This account follows a small two-helix protein of 65 residues, designed to bind a Crp/Fnr family transcriptional regulator from Bacteroidota. Every structure here was modelled, and every effect on binding is a calculated estimate of the interface, not a laboratory measurement.

Target, Crp/Fnr family regulator: MEFPYFEELFKCLTSSLSMSHKEEDIQLLKDKLIALLHPKEREFMTNVNMDPYLKEFTFPSGIFTGEYIDITGCIGIVVSGIIGVKHDFNGLDSITHFYQKGDLLLSIEIEEAFNKQGSFWQFYDNTRILLLPLKDDKWQQSHPHLSSVLLVQASLMATYMYQEHINNLGLDCKYFSVNWLKENYGLLQKVPRMDIANYLDISKSSLKSFMKIALTHG

Binder, starting design: DKEKKFLVKVVVKNIKILMNQGFSDEEIVEIVKQQPLFSEDELKKMVKLVKEGKSSEEIYEALKQ

Co-folded model of the target and the binder:
């Protein structure tokens, strides 16, 4: 064990493996999964009992490496809290996404193509997540077609979100940043402005200017 | 470029997953196009070339034309 927080993180993860989940949290995940499906599969998802397969995790505010949260082959949701996804690019951290309540947590399978170390998460608040392990043997045996469609959609959606973020940063940072700030106003109270500026790939002074525009014109 | 090659590799991998589950060519195109990484015409070509046994690199080169 090479990390100083392993025992504390392990206790946190093991205490979160309760088999009893809130109905509203399950329904939040189910609704978001239904939106990912081809119309032919949506009725099946409505009737699927996910509860026996779900894993719930609770994290305090802080930084954890991806080694402690295995979301490979998982799809999930933030039921409360805020997560920033960070990547190490040659010793420089870059924030590629924020997740908040109602956002899908997607497996990221693009590490090889970008020649990067694994992602790691920063929690900007106490955070609860709910995961469906799509590669679990029991789940796949019960729902092989649904499992395959969800896995594909999670992979493609994660890839598209990465591509869209990179493309938007390269084209017109002012309009993208102002619109993002209008849509993500709630993050401004919990996420440091340095991290928001990092995500938007702008200076702190540009962020201050764009926030003024977003809040006064919105 | 490197980014387009990567996108082709990801999409081909996912097309193969759906083929192994017995989805038809039309179903695969409909599922994959929900994320707008490639056009429908590009996806139809990619599905065809995967069925022909082409590699991701060969498919990338075919899409450049």
């Amino acid at each position: 064990m090479e990390f100083p927080y392993f025992e504390e993180l392990f206790k946190c993860l093991t205490s979160s493996l309760s088999m009893s989940h809130k109905e509203e949290d399950i329904q939040l995940l189910k609704d978001k999964l239904i939106a990912l499906l081809h119309p032919k599969e949506r009725e099946f998802m409505t009737n699927v009992n996910m509860d026996p397969y779900l894993k719930e995790f609770t994290f305090p505010s802080g930084i954890f490496t991806g080694e402690y949260i295995d979301i490979t082959g998982c799809i999930g949701i933030v039921v409360s809290g805020i997560i920033g996804v960070k990547h190490d690019f040659n010793g420089l951290d870059s924030i590629t996404h924020f997740y908040q309540k109602g956002d899908l947590l997607l497996s990221i399978e693009i590490e090889e193509a970008f020649n990067k170390q694994g992602s790691f998460w920063q929690f900007y608040d106490n955070t609860r997540i709910l995961l469906l392990p799509l590669k679990d043997d029991k789940w796949q045996q019960s729902h092989p077609h649904l499992s395959s469609v969800l896995l594909v959609q999670a992979s493609l959606m994660a890839t598209y979100m990465y591509q869209e973020h990179i493309n938007n940063l390269g084209l017109d940072c002012k309009y993208f940043s102002v619109n993002w700030l209008k849509e993500n106003y709630g993050l401004l109270q919990k996420v440091p402005r340095m991290d928001i500026a990092n995500y938007l790939d702008i200076s702190k002074s540009s962020l201050k200017s764009f926030m003024k525009i977003a809040l006064t014109h919105g | 470029d490197k980014e387009k090659k990567f996108l082709v590799k990801v999409v081909v991998k996912n097309i193969k997953i759906l083929m192994n589950q017995g989805f038809s060519d039309e179903e695969i195109v409909e599922i994959v196009k929900q994320q707008p990484l490639f056009s429908e015409d590009e996806l139809k070509k990619m599905v065809k070339l995967v069925k022909e046994g082409k590699s991701s690199e060969e498919i990338y080169e075919a899409l450049k034309q």

The binder's first helix lay along a helical stretch of the target running from His145 to Ile166. In the middle of that helix, Asn14 touched the target's Val152 and Leu156 and hydrogen-bonded to Ser155, while Ile17 and Leu18 packed nearby against Val152. At one end, binder Glu3 met target Gln163; at the other, binder Gln21 met target Ser148. Binder Lys9 and Lys13 formed salt bridges with the target's Glu112 and Glu109. The second helix and the loop after it completed the site: Ile31 and Val32 packed on the target, Gln35 hydrogen-bonded to target Gln153, and Pro36 and Leu37 rested against target Tyr160. This was the first working design, and each variant below was compared with the working design of its moment.

## Variant 1: p.Asn14Leu

Asn14 sat mid-helix, against the target's Val152 and Leu156, with a hydrogen bond to Ser155. The substitution exchanged its amide for a greasy side chain of similar size.

Binding with p.Asn14Leu was predicted to worsen by a large margin, and the working design stayed as it was. Leu14 still packed on Val152, Ser155 and Leu156, but the hydrogen bond was gone, and binder Lys13 lost its salt bridge with target Glu109. The likely reason is that a hydrocarbon cannot satisfy polar Ser155.

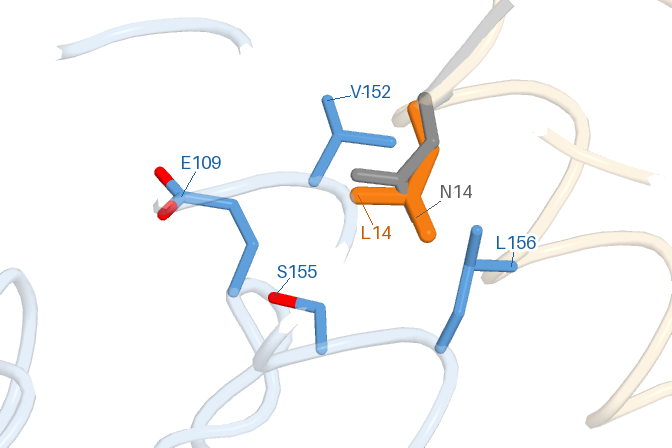
Close-up of p.Asn14Leu, with the old side chain in gray, the new one in orange and target residues Glu109, Val152, Ser155 and Leu156 in blue. Dashes in these pictures mark polar contacts in a single prediction; a bond that most other predictions lack is treated as absent in the text.

## Variant 2: p.Gln21Asn

Gln21, near the end of the first helix, packed on target Ser148 without a hydrogen bond. Asparagine keeps the amide but is one carbon shorter.

Flag on p.Gln21Asn: a possible affinity gain, by prediction, and a clear one. The substitution was carried forward. Asn21 still packed on Ser148 and now hydrogen-bonded to it as well, so the shorter amide probably suited this small polar partner better.

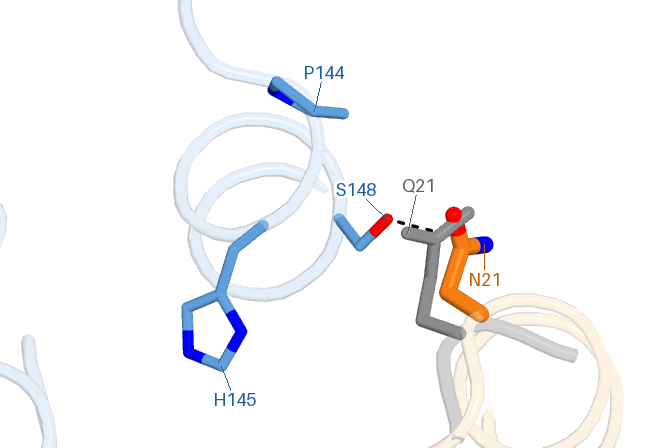
Close-up of p.Gln21Asn with target residues Pro144, His145 and Ser148.

## Variant 3: p.Leu7Tyr

Leu7, on the first helix, made only marginal contact with the target's Thr159 and Gln163. Tyrosine offered a larger, aromatic surface.

The binder with p.Leu7Tyr should, by prediction, bind the target about as avidly as the working design, which was kept. Tyr7 packed more fully on Thr159 and Gln163, and binder Leu37 also reached Thr159. The added contact seems to have brought no net benefit, and the contacts alone do not say why.

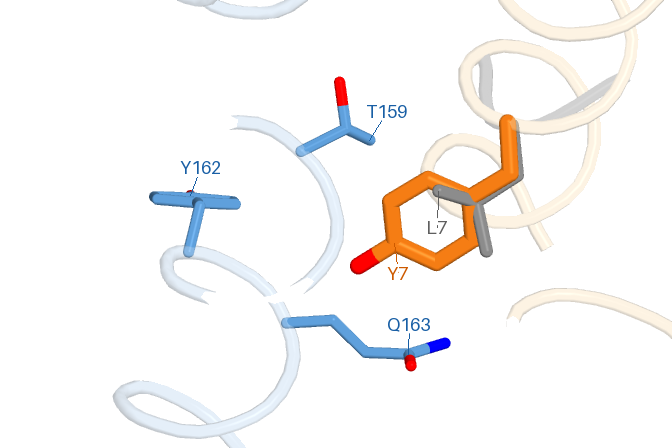
Close-up of p.Leu7Tyr with target residues Thr159, Tyr162 and Gln163.

## Variant 4: p.Leu37Val

Leu37, in the loop after the second helix, packed on target Tyr160. Valine is also hydrophobic, but shorter.

Following p.Leu37Val, the modelled complex showed severely impaired binding, and the substitution was dropped. The variant had no reliably predicted placement on the target, so its contacts cannot be read. A plausible inference is that valine was too short to fill leucine's place beside the tyrosine ring.

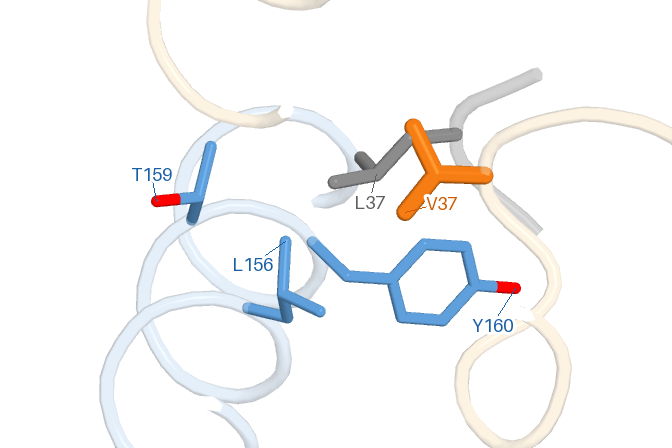
Close-up of p.Leu37Val with target residues Leu156, Thr159 and Tyr160.

## Variant 5: p.Asn14Tyr

This substitution returned to Asn14, still packed on target Val152 and Leu156 and hydrogen-bonded to Ser155. Tyrosine carries a polar hydroxyl, but on a much bulkier aromatic side chain.

According to the prediction, the p.Asn14Tyr variant bound the target far worse than the working design, which stood unchanged. Here too the model gave no dependable arrangement, leaving no new contacts to interpret. Losing the compact amide that bonded to Ser155 is the probable cause, with tyrosine's bulk perhaps adding to it.

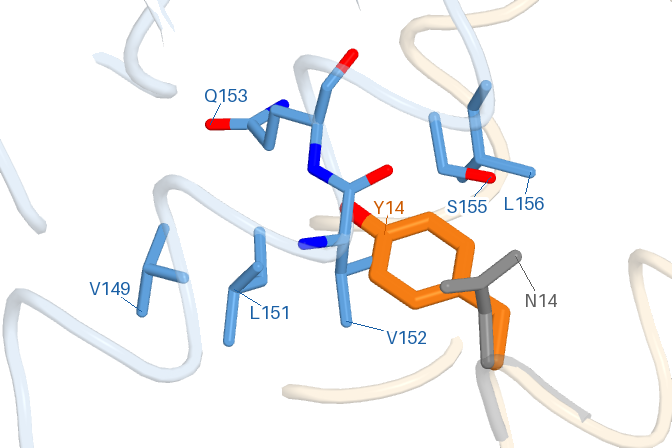
Close-up of p.Asn14Tyr, laid onto the earlier design's pose, with target residues Val149, Leu151, Val152, Gln153, Ser155 and Leu156.

## Variant 6: p.Glu3Gln

Glu3, near the start of the first helix, packed on target Gln163. Glutamine has nearly the same shape but no negative charge.

Variant p.Glu3Gln, scored against the target: a predicted gain in affinity, plain in size. It became the new working design. Gln3 kept the packing on Gln163 and added a hydrogen bond to it. A neutral amide probably pairs more comfortably with another neutral amide than a charged carboxylate does.

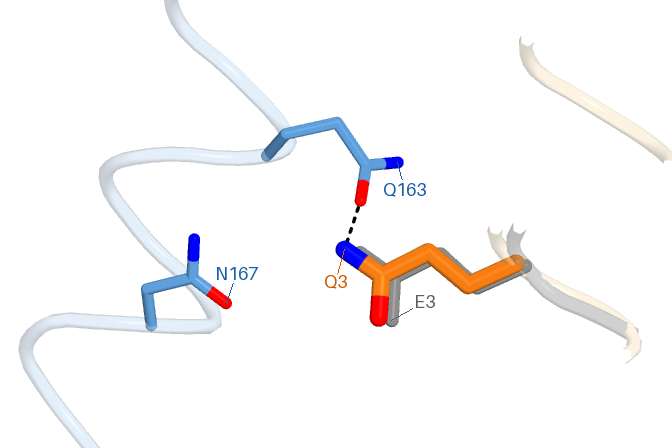
Close-up of p.Glu3Gln with target residues Gln163 and Asn167.

## Variant 7: p.Asn14Val

Asn14 kept its packing on target Val152 and Leu156 and its hydrogen bond to Ser155. Valine is compact and entirely nonpolar.

Binding with p.Asn14Val was predicted to worsen greatly, and the substitution was not kept. Val14 still packed on Val152 and Leu156, so what it lacked was the bond to Ser155. Around it, binder Asn21 turned from packing on Ser148 to a hydrogen bond with His145, and binder Phe23 lost its contact with His145. The missing polar partner for Ser155 again looks like the main cost.

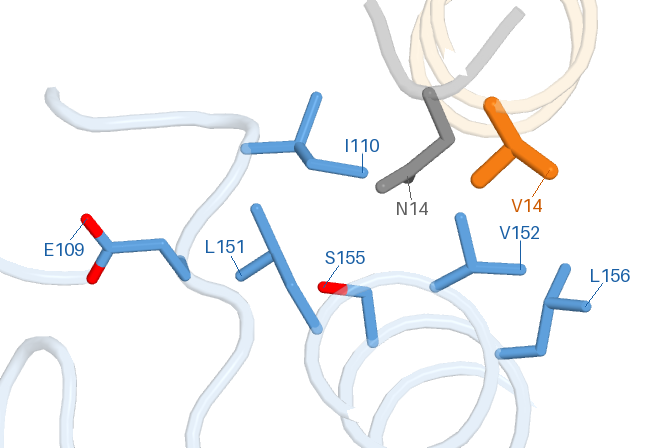
Close-up of p.Asn14Val with target residues Glu109, Ile110, Leu151, Val152, Ser155 and Leu156.

## Variant 8: p.Pro36Gly

Pro36, in the loop after the second helix, packed on target Tyr160. Glycine removes the side chain and makes the backbone more flexible.

Flag on p.Pro36Gly: a possible affinity loss, predicted to be large. The working design was retained. Gly36 held no lasting contact with the target, although the side chain of binder Gln34 gained hydrogen bonds to the backbone of target Leu36, Leu37 and His38. Those apparently did not make up for the lost proline surface, and the loop's added flexibility may also have hurt.

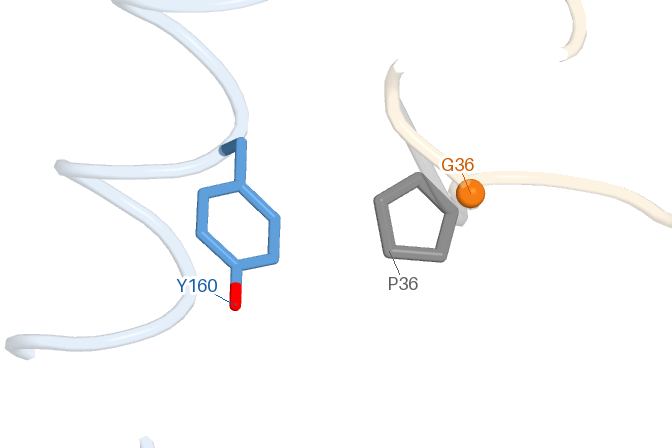
Close-up of p.Pro36Gly with target residue Tyr160.

## Variant 9: p.Gln34Arg

Gln34, near the end of the second helix, packed on target His38. Arginine is longer and positively charged.

The binder with p.Gln34Arg should, by prediction, bind the target more avidly than the working design, and it took that role. Arg34 kept His38, packed on Gln153 and formed a salt bridge with target Glu41. Binder Gln35 also hydrogen-bonded to Gln153, while Ile31 lost its packing there. The opposite charge of Glu41 is the likeliest source of the gain.

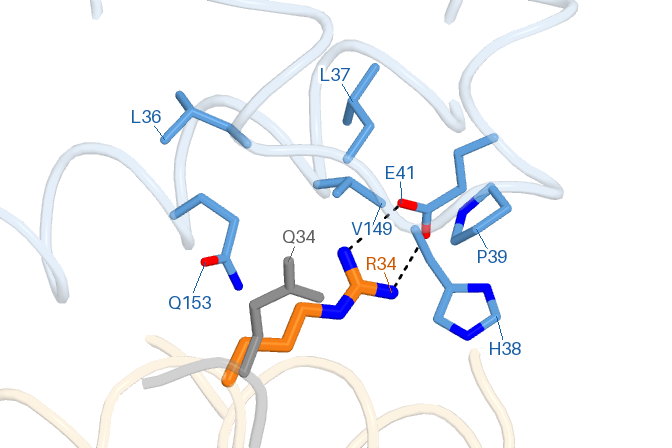
Close-up of p.Gln34Arg with target residues Leu36, Leu37, His38, Pro39, Glu41, Val149 and Gln153.

## Variant 10: p.Glu30Met

Glu30, on the second helix, only grazed target His38. Methionine is uncharged, flexible and hydrophobic.

Following p.Glu30Met, the modelled complex showed essentially unchanged binding, and the working design was kept. Met30 packed on His38, Lys40 and Glu41, but binder Arg34 gave up its salt bridge with Glu41, bonded instead to the backbone of target Ala35, and came near the like-charged Arg42. The new packing and the lost charge pairing may have cancelled out.

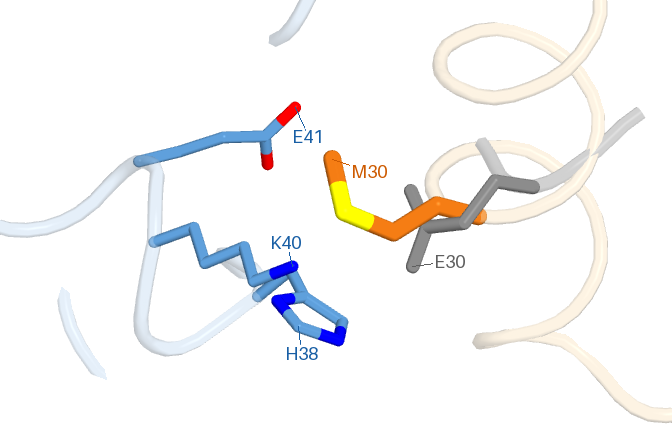
Close-up of p.Glu30Met with target residues His38, Lys40 and Glu41.

## Variant 11: p.Val10Tyr

Val10, on the first helix, packed on target Thr159. Tyrosine is far larger and adds a hydroxyl.

According to the prediction, the p.Val10Tyr variant bound the target much worse than the working design, which did not change. Yet Tyr10 packed on Glu109, Ser155 and Thr159 and hydrogen-bonded to Ser155. The contact list therefore does not explain the loss; crowding by the larger ring is possible, but unproven.

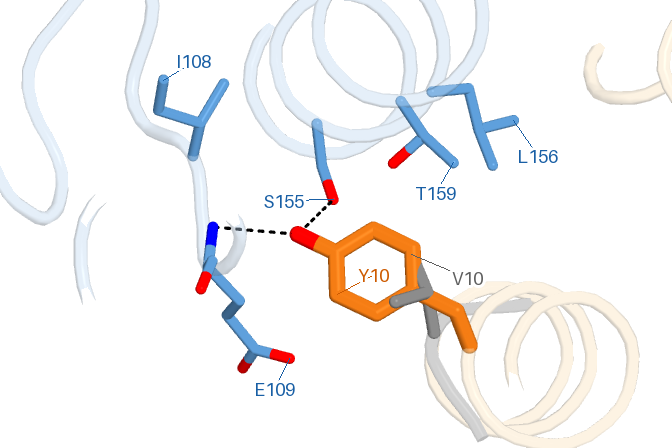
Close-up of p.Val10Tyr with target residues Ile108, Glu109, Ser155, Leu156 and Thr159.

## Variant 12: p.Phe6Trp

Phe6, on the first helix, packed on the target's Glu109, Ile110 and Glu111. Tryptophan is a larger aromatic with a polar ring nitrogen.

Variant p.Phe6Trp, scored against the target: no predicted change in affinity to speak of, so phenylalanine stayed. Trp6 hydrogen-bonded to the backbone of Glu109 and packed on Glu109, Ile110 and Thr159, but no longer on Glu111. One aromatic seems to have served about as well as the other.

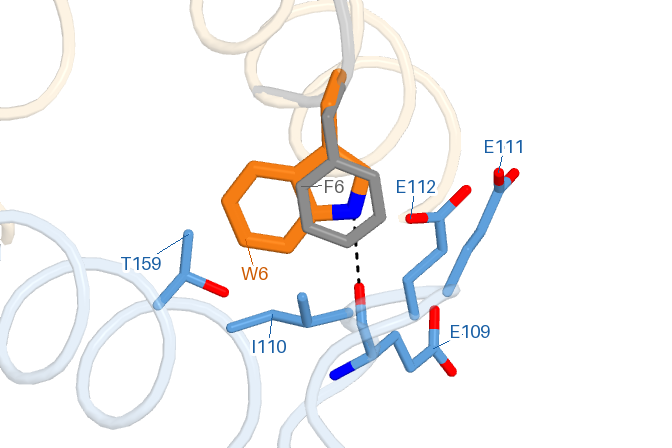
Close-up of p.Phe6Trp with target residues Glu109, Ile110, Glu111, Glu112 and Thr159.

## Variant 13: p.Phe23Asn

Phe23, in the loop between the helices, packed on the target's His145, Ser148 and Val149. Asparagine is smaller and polar.

Binding with p.Phe23Asn was predicted to hold at about the same level, and the working design was left alone. Asn23 kept only a faint contact with His145. The phenylalanine's packing thus appears to have contributed little overall, despite its three neighbours.

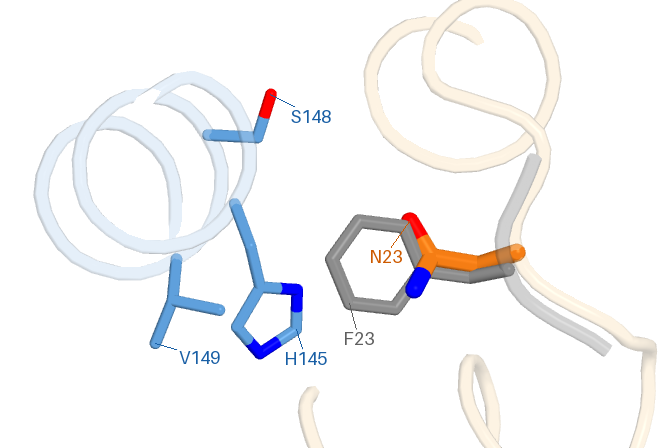
Close-up of p.Phe23Asn with target residues His145, Ser148 and Val149.

## Variant 14: p.Asn21Ser

Asn21, introduced earlier, packed on target Ser148 and hydrogen-bonded to it. Serine is smaller but still polar.

Flag on p.Asn21Ser: a possible no-op for affinity, as predicted, and asparagine remained. Ser21 kept the hydrogen bond but not the packing. Elsewhere, binder Arg34 lost its salt bridge with Glu41 and its packing on Gln153. The retained hydrogen bond may explain why the prediction held steady, though the changes at Arg34 blur the comparison.

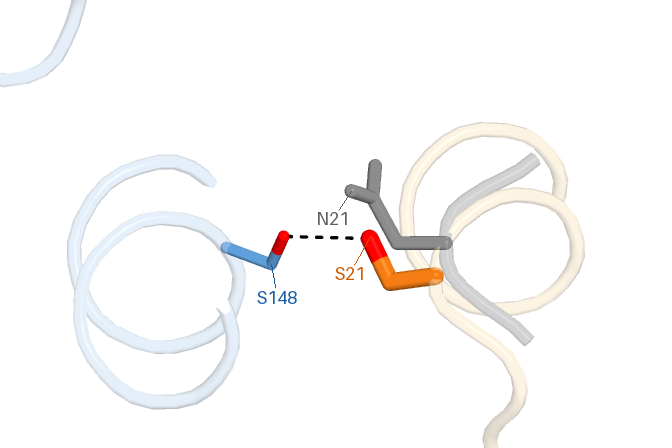
Close-up of p.Asn21Ser with target residue Ser148.

## Variant 15: p.Asn14Ile

Asn14 still packed on target Val152 and Leu156 and hydrogen-bonded to Ser155. Isoleucine is nonpolar and branched close to the backbone.

The binder with p.Asn14Ile should, by prediction, bind the target far less avidly than the working design, which was retained. No trustworthy pose emerged, so its contacts remain unknown. The loss again fits the removal of an amide from beside Ser155.

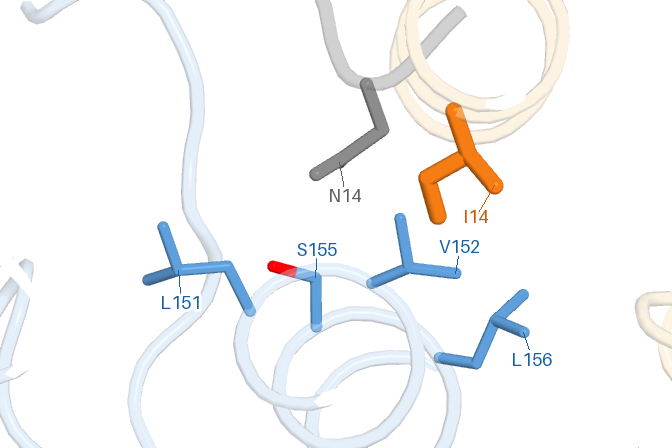
Close-up of p.Asn14Ile with target residues Leu151, Val152, Ser155 and Leu156.

## Variant 16: p.Pro36Tyr

Pro36 packed on target Tyr160. Tyrosine could in principle offer a second aromatic ring there, in place of proline's compact, rigid one.

Following p.Pro36Tyr, the modelled complex showed impaired binding, a plain loss, and proline was kept. Tyr36 settled into no stable contact with the target. The larger side chain probably did not fit where the small proline had.

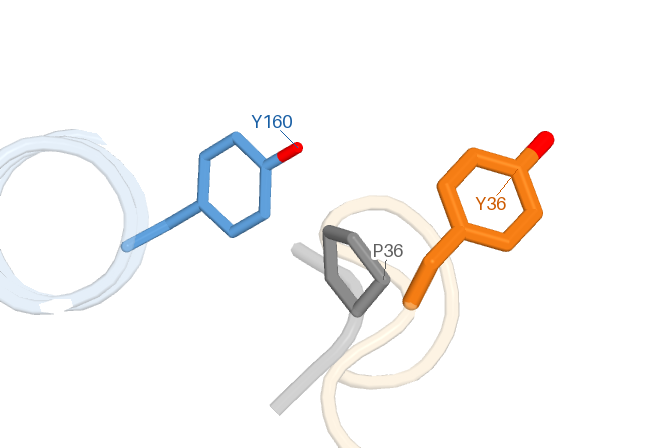
Close-up of p.Pro36Tyr with target residue Tyr160.

## The final design and what the target wants

The best design overall was the one established by p.Gln34Arg, which also carried p.Gln21Asn and p.Glu3Gln. Its predicted binding was far better than that of the starting design.

Final design: DKQKKFLVKVVVKNIKILMNNGFSDEEIVEIVKRQPLFSEDELKKMVKLVKEGKSSEEIYEALKQ

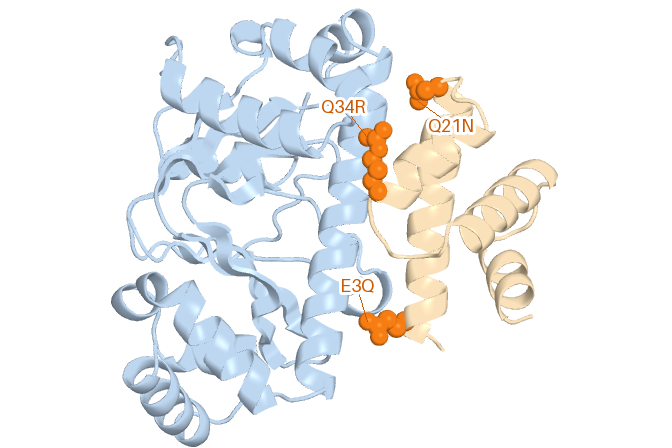
The whole final complex, with the target in pale blue, the binder in pale orange and the side chains that differ from the start as orange spheres.

The predictions favor a binder whose first helix places a compact amide at position 14, able to pack on the target's Val152 and Leu156 while hydrogen-bonding to Ser155. Leucine, tyrosine, valine and isoleucine all fared far worse there, so hydrophobic contact alone should not be traded for that bond. Position 10 favors a small hydrophobic residue over tyrosine, even though tyrosine gained contacts.

Towards the helix ends, short polar side chains suit position 21 beside Ser148: asparagine improved on glutamine, and serine roughly matched asparagine. At position 3, neutral glutamine was preferred to glutamate opposite Gln163. On the second helix, a positive charge at position 34 appears useful for reaching Glu41, though variants that lost that salt bridge while changing elsewhere still held their predicted binding, so its exact worth is uncertain.

The loop that follows needs proline at 36 and leucine at 37 against Tyr160; glycine or tyrosine at the first, and valine at the second, were all predicted to weaken binding. Positions 6, 7, 23 and 30 tolerated the single change tried at each, which makes them reasonable places to vary for other purposes. The broader lesson is that matching polar and charged partners was predicted to help more than simply adding surface.